Researcher: The target is chloroplast translation initiation factor IF-1, possibly just one domain of it. Where does the nanobody sit?

Target sequence: MKKQNLIDMEGTVTESLPNATFRACLDNGCQVLTHISGRMRRSYIRILPGDRVRVELSPYDLTKGRIIYRLRSRHTNNSQ

Starting nanobody: EVQLVESGGGLVQTGGSLRLSCTASGSISRFGIMGWYRQVPGTQYELVAGIFSDGITFYEDSVKGRFTISRDNAKNTLYLQMNSLKPEDTGMYYCAGVLIGSVRQSWGQGTQVTVSS

The two are predicted to dock like this:
Amino acid sequence: MKKQNLIDMEGTVTESLPNATFRACLDNGCQVLTHISGRMRRSYIRILPGDRVRVELSPYDLTKGRIIYRLRSRHTNNSQ
Amino acid sequence: EVQLVESGGGLVQTGGSLRLSCTASGSISRFGIMGWYRQVPGTQYELVAGIFSDGITFYEDSVKGRFTISRDNAKNTLYLQMNSLKPEDTGMYYCAGVLIGSVRQSWGQGTQVTVSS
Repeated sequence: MKKQNLIDMEGTVTESLPNATFRACLDNGCQVLTHISGRMRRSYIRILPGDRVRVELSPYDLTKGRIIYRLRSRHTNNSQ
Repeated sequence: EVQLVESGGGLVQTGGSLRLSCTASGSISRFGIMGWYRQVPGTQYELVAGIFSDGITFYEDSVKGRFTISRDNAKNTLYLQMNSLKPEDTGMYYCAGVLIGSVRQSWGQGTQVTVSS
């Protein structure tokens, strides 16, 4: 099975910044500066600190990325 | 502040191999992401290969199967083994890394790789 350009990673948004940008901490511990994708922006998807997101890292600068998907919380209360 | 220094570049014929090294002035275990970029004449910088702190690697499509990135935390060194080199691999190669907890990327000064026909 081949994986093509596996440069996506899940992370947690840590901070909202001006101009629709966000800091996120990827699951490997790295911090990246992100902006939301054009699709998410047109859909008025709101990103808040604590949200889980999928981030596509820039092939030009690994400190930069694009939030391409807001993940749903798997922990909305079905745990005690 | 961590400095990165590349070595191992040079002239090589098509089909040849080179091994690039990147040593850090501090511990490379502090980097959550490290990688090699290249600037091929007439193009912008591109990430050639990357390695995350958990060991997951990433390669640009044109180098898959020919290049291998690795890190040796005990020797404080990042490597790029380049096999089956082609003229289009010619360029300036830069070691880069992002420290855990930071959004700043550290860069080396670069090492020239030239692949002759």

Modeller: It covers target strands carrying I7, M9 and G29 to L33, plus loops including P59 to T63. Numbering runs sequentially along each chain, with no antibody scheme. All structures and outcomes here are computed, and none is confirmed by experiment.

Researcher: What does R104T in the binder's CDR3 do?

Modeller: The calculation is indifferent, so the starting design remains the current lead. Arginine and threonine alike only graze target T63.

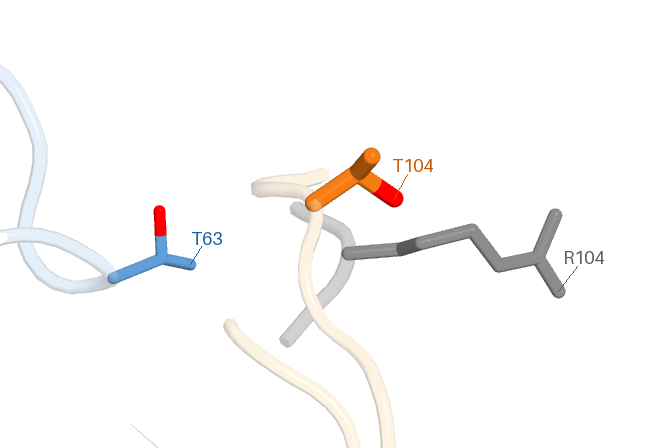
R104T near target T63, with the old side chain gray, the new one orange and target residues blue. Only one of the repeated predictions is pictured each time, with dashes for its possible hydrogen bonds; the description keeps to bonds found in a majority of the models.

Researcher: And F58I+Y59E+G101A, across CDR2 and CDR3?

Modeller: That trial is disfavored by the calculation. Binder F58 originally rests against target I7, while Y59 brushes target N5 and G101 brushes target G29 and Q31. The variant cannot be placed reliably, and the mutations' effects are not separable here.

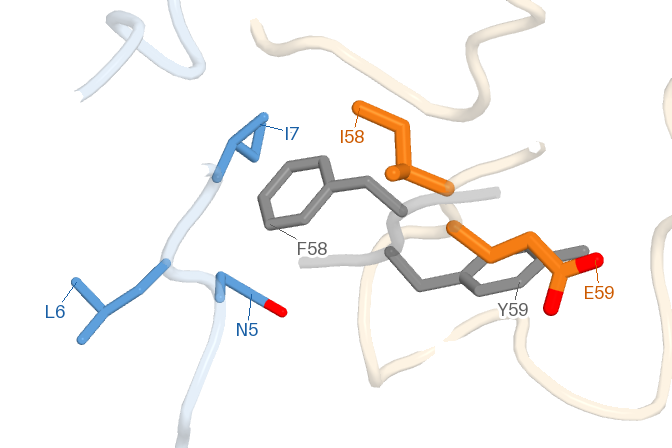
F58I and Y59E with target N5, L6 and I7.

Researcher: What about I56P+I100R+V103L?

Modeller: It comes out about level and is not kept. Binder position 56 in CDR2 has no consistent contact either way. In CDR3, R100 adds target N28 to its G29 contact, and L103 keeps target Q31 while adding V32 and a backbone hydrogen bond to T63. Extra contacts need not improve a design.

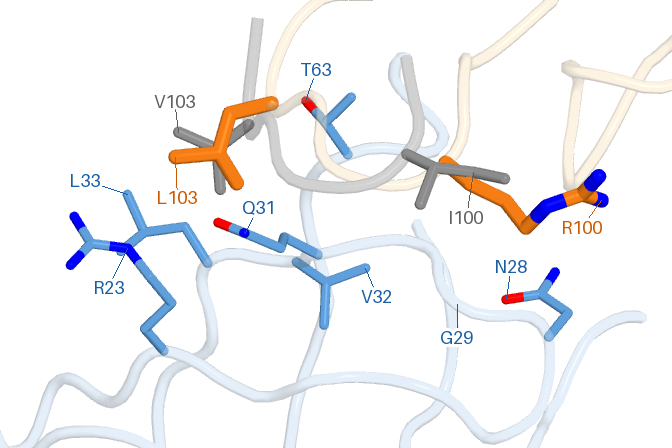
V103L and I100R with target N28, G29, Q31, V32 and T63.

Researcher: How does V98P in CDR3 fare?

Modeller: The calculation disfavors it. Valine nestles against target L62 and T63, whereas the proline variant has no dependable placement. Proline restricts the backbone and removes its amide hydrogen, which may distort the base of CDR3.

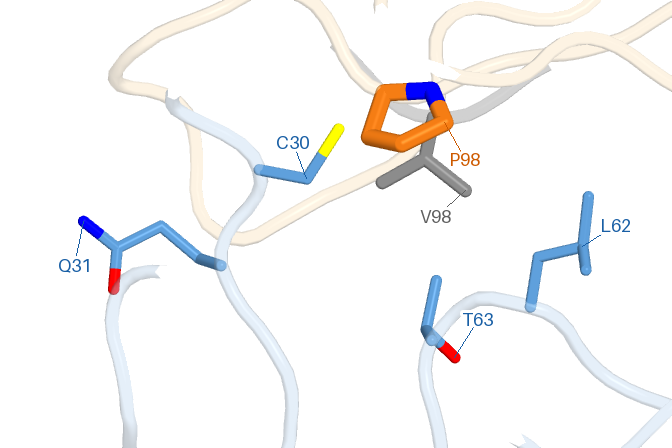
V98P with target C30, Q31, L62 and T63.

Researcher: And V103Y in the same loop?

Modeller: Essentially neutral, so valine stays. Tyrosine reaches beyond target Q31 to R23 and V32, while binder Q44 loses its hydrogen bond to target Y60.

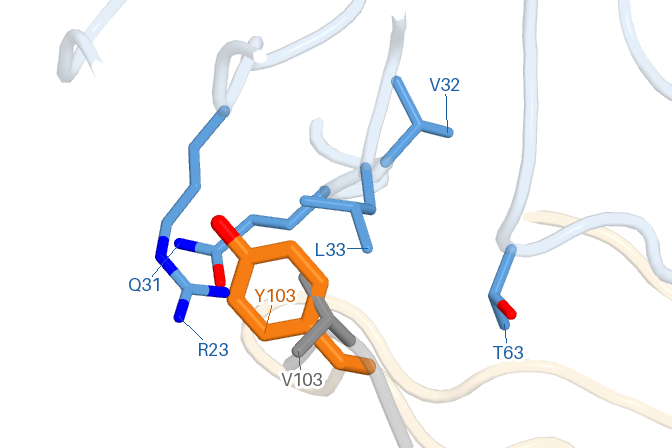
V103Y with target R23, Q31 and V32.

Researcher: What does F52L in CDR2 do?

Modeller: It is neither favored nor disfavored, and is set aside. Leucine retains target M9 but gives up L57, and the bond from binder Q44 to target Y60 disappears. The aromatic ring seems dispensable here.

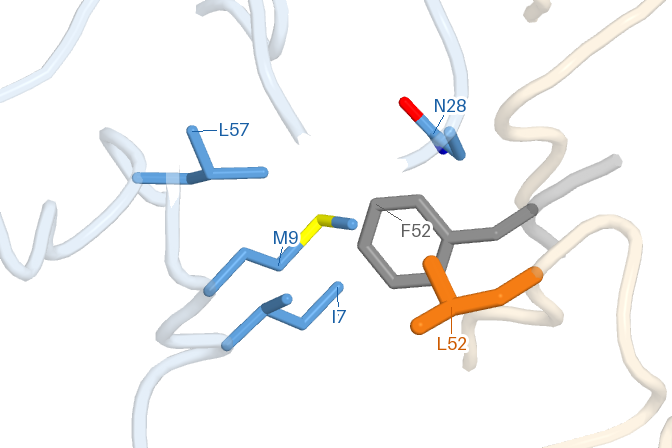
F52L with target M9 and L57.

Researcher: And F58M, also in CDR2?

Modeller: This mutation is disfavored by the calculation. Phenylalanine lies against target I7, but with methionine the binder's position is uncertain. A flexible chain may substitute poorly for a flat ring.

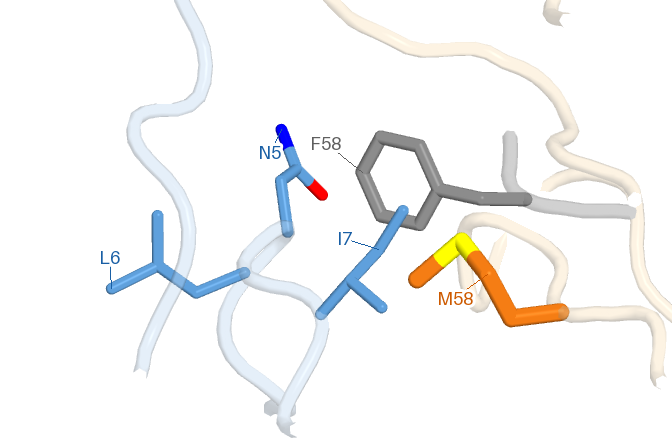
F58M with target N5, L6 and I7.

Researcher: What about G32T+I33E+S53Q, in CDR1 and CDR2?

Modeller: The calculation disfavors the set. Beforehand, binder I33 sits against target C30 and L62, G32 skims target N28 and C30, and S53 skims target N28. Afterward, no trustworthy arrangement emerges. A charge in that nonpolar patch could be costly, but I33E is not isolated.

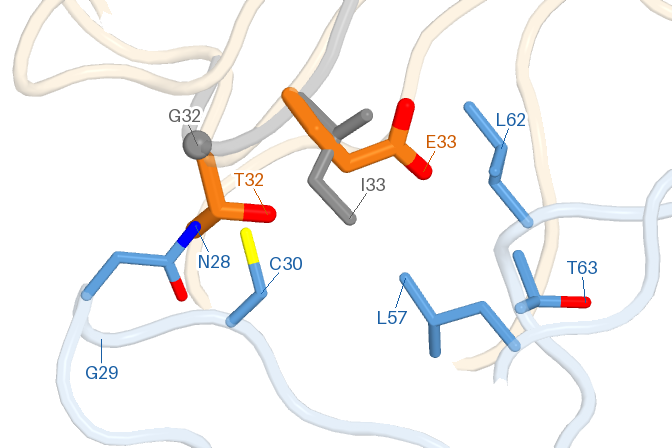
I33E and G32T, with the variant laid onto the earlier design's pose, near target N28, C30 and L62.

Researcher: How does F58L do?

Modeller: It is disfavored by the calculation. The ring that meets target I7 is gone, and the modelled complex is too uncertain to assign new contacts. Hydrophobicity alone appears insufficient at this position.

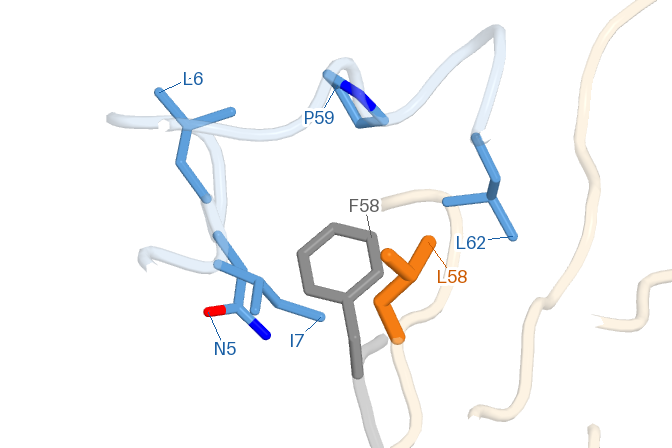
F58L with target I7, P59 and L62.

Researcher: And S102A in CDR3?

Modeller: The calculation favors it, and it becomes the current lead. Both side chains only graze target Q31, so the local contacts do not explain the gain. In the binder framework, Y37 gains a hydrogen bond to the backbone of target P59, while Y37's packing and Q44's hydrogen bond with target Y60 are lost.

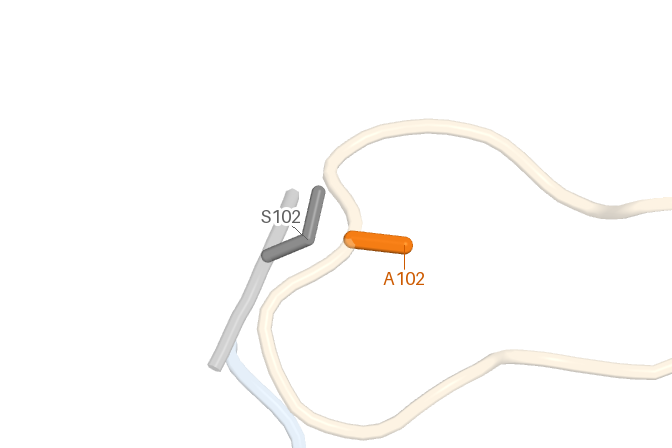
S102A, with no target residue close enough to draw.

Researcher: What does Y59G in CDR2 do?

Modeller: It is favored by the calculation and joins S102A in the current lead. Tyrosine has no consistent target contact in this background, whereas glycine makes a backbone hydrogen bond to target N5. Glycine's flexibility may let the main chain approach.

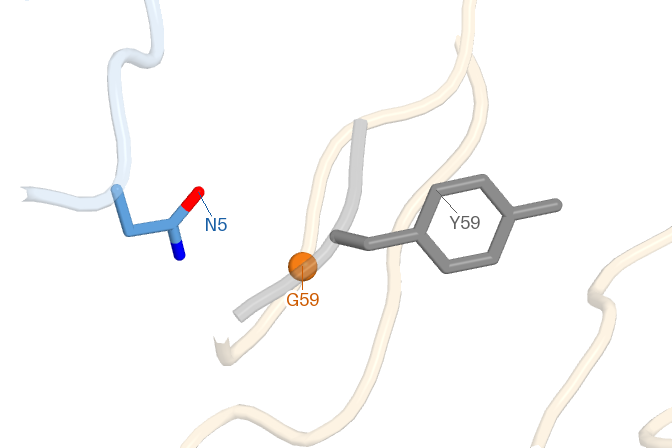
Y59G with target N5.

Researcher: And F52V+T57I+L99E, across CDR2 and CDR3?

Modeller: Favored by the calculation, all three enter the current lead. Binder V52 keeps target M9 and trades L57 for I7, a nonpolar surface suited to valine. Binder position 57 still lacks a steady partner, and E99, like leucine, just brushes target C30.

Elsewhere, binder I33 shifts from target L62 to M9, G101 forms a hydrogen bond between its backbone and that of target G29, and V103 gains packing with target Q31. Binder V103 loses a backbone hydrogen bond to target T63, and Q105 loses packing with target L62. No single mutation can take the credit.

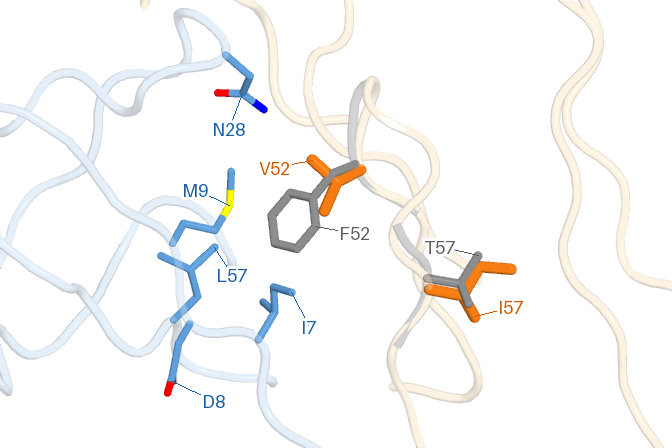
F52V and T57I with target I7, M9 and L57.

Researcher: How does V103Y fare in this background?

Modeller: The result is about even, leaving the current lead unchanged. Valine touches target Q31, L33 and T63, while tyrosine keeps only Q31. Binder G101 loses its bond to target G29, and binder Q105 regains packing with target L62, perhaps compensating.

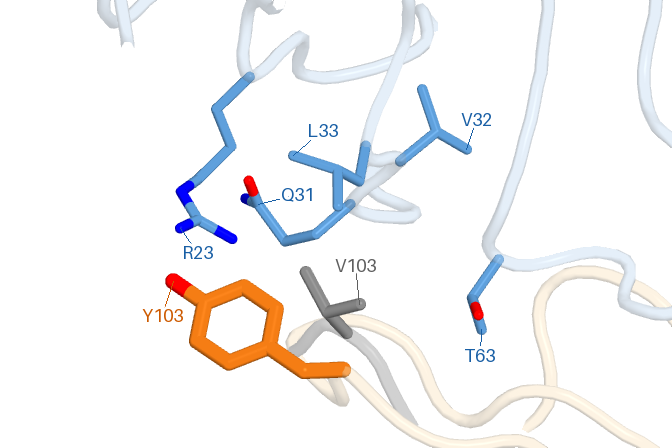
V103Y with target Q31, L33 and T63.

Researcher: What about G32R in CDR1?

Modeller: The calculation strongly disfavors it. Glycine's backbone hydrogen bond to target N28 gives way to arginine lying against N28 and C30. Binder V103 loses target Q31, L33 and T63, although binder Q105 gains packing with target L62. The added bulk may push CDR3 out of position.

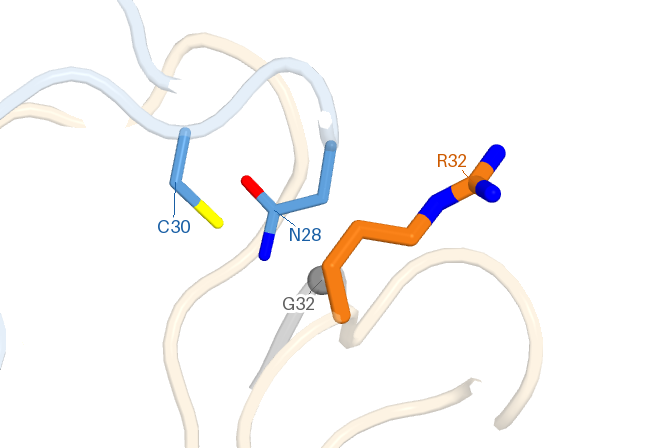
G32R with target N28 and C30.

Researcher: And F58M on the current lead?

Modeller: It is heavily disfavored by the calculation. Phenylalanine bridges target I7 and L62, whereas methionine meets I7 and D8. Binder I33, Y37 and Q105 all gain packing with target L62, yet binder V103 loses target Q31, L33 and T63. The ring may help orient the whole binder.

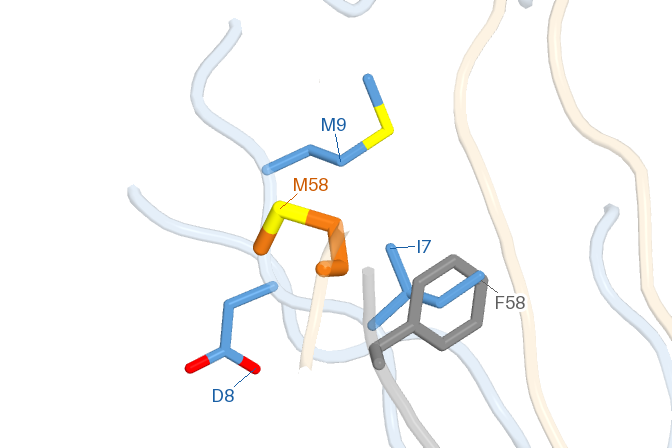
F58M, with the old binder laid onto the new pose, near target I7, D8 and M9.

Researcher: What does G59E in CDR2 do?

Modeller: The calculation disfavors it, so glycine stays. Either residue only skims target Q4 and N5 here. Farther away, binder I33 loses target M9, G101 loses its bond to target G29, and V103 loses target Q31, while Q105 gains packing with target L62. Since glycine outperforms both tyrosine and glutamate, small size or backbone freedom may matter.

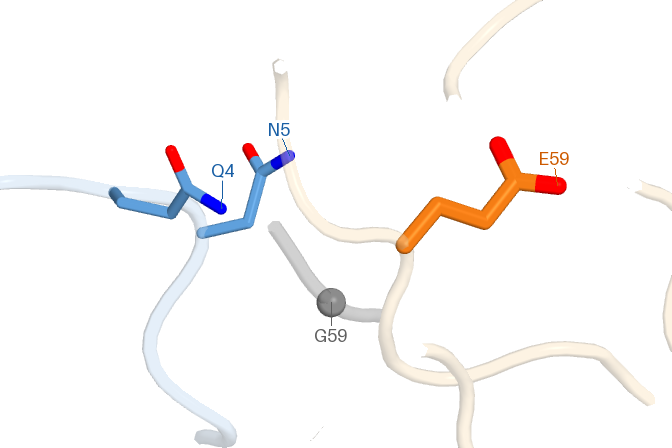
G59E with target Q4 and N5.

Researcher: Which design is best overall?

Modeller: The one carrying F52V+T57I+Y59G+L99E+S102A. The calculation strongly favors it over the start, with moderate confidence in its predicted interface.

Final sequence: EVQLVESGGGLVQTGGSLRLSCTASGSISRFGIMGWYRQVPGTQYELVAGIVSDGIIFGEDSVKGRFTISRDNAKNTLYLQMNSLKPEDTGMYYCAGVEIGAVRQSWGQGTQVTVSS

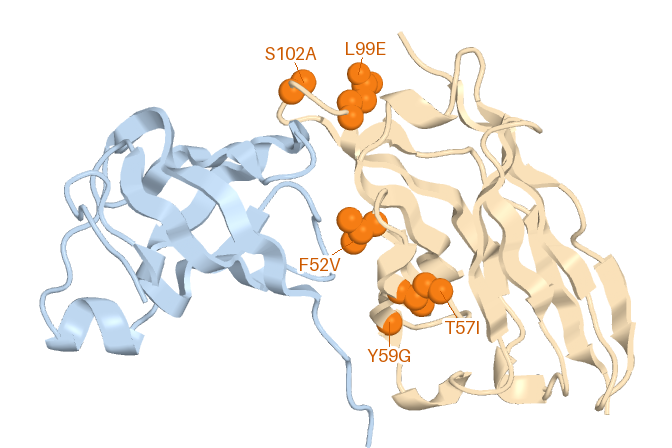
The whole final complex, with the target pale blue, the binder pale orange and side chains that differ from the start as orange spheres.

Researcher: What does this target want from a binder?

Modeller: The predictions favor a largely nonpolar surface edged with backbone hydrogen bonds. Binder F58 spans target I7 and L62, and phenylalanine beats both leucine and methionine there. Branched hydrophobic residues fill in around it: binder V52 against target I7 and M9, I33 against target M9 and C30, and V98 against target C30, L62 and T63. Binder L47 covers target P59, and I100 covers target G29. Binder position 103, beside target Q31, accepts valine or tyrosine.

For hydrogen bonds, the polar side chains of binder Y37 and Q105 reach the backbones of target P59 and L62, while binder G32 and G101 use their own backbones to meet target N28 and G29.

The predictions also favor glycine at binder position 59, alanine at 102, and V52, I57 and E99 as a set. They argue against losing the binder's F58 ring, or placing arginine at 32, proline at 98 or glutamate at 59.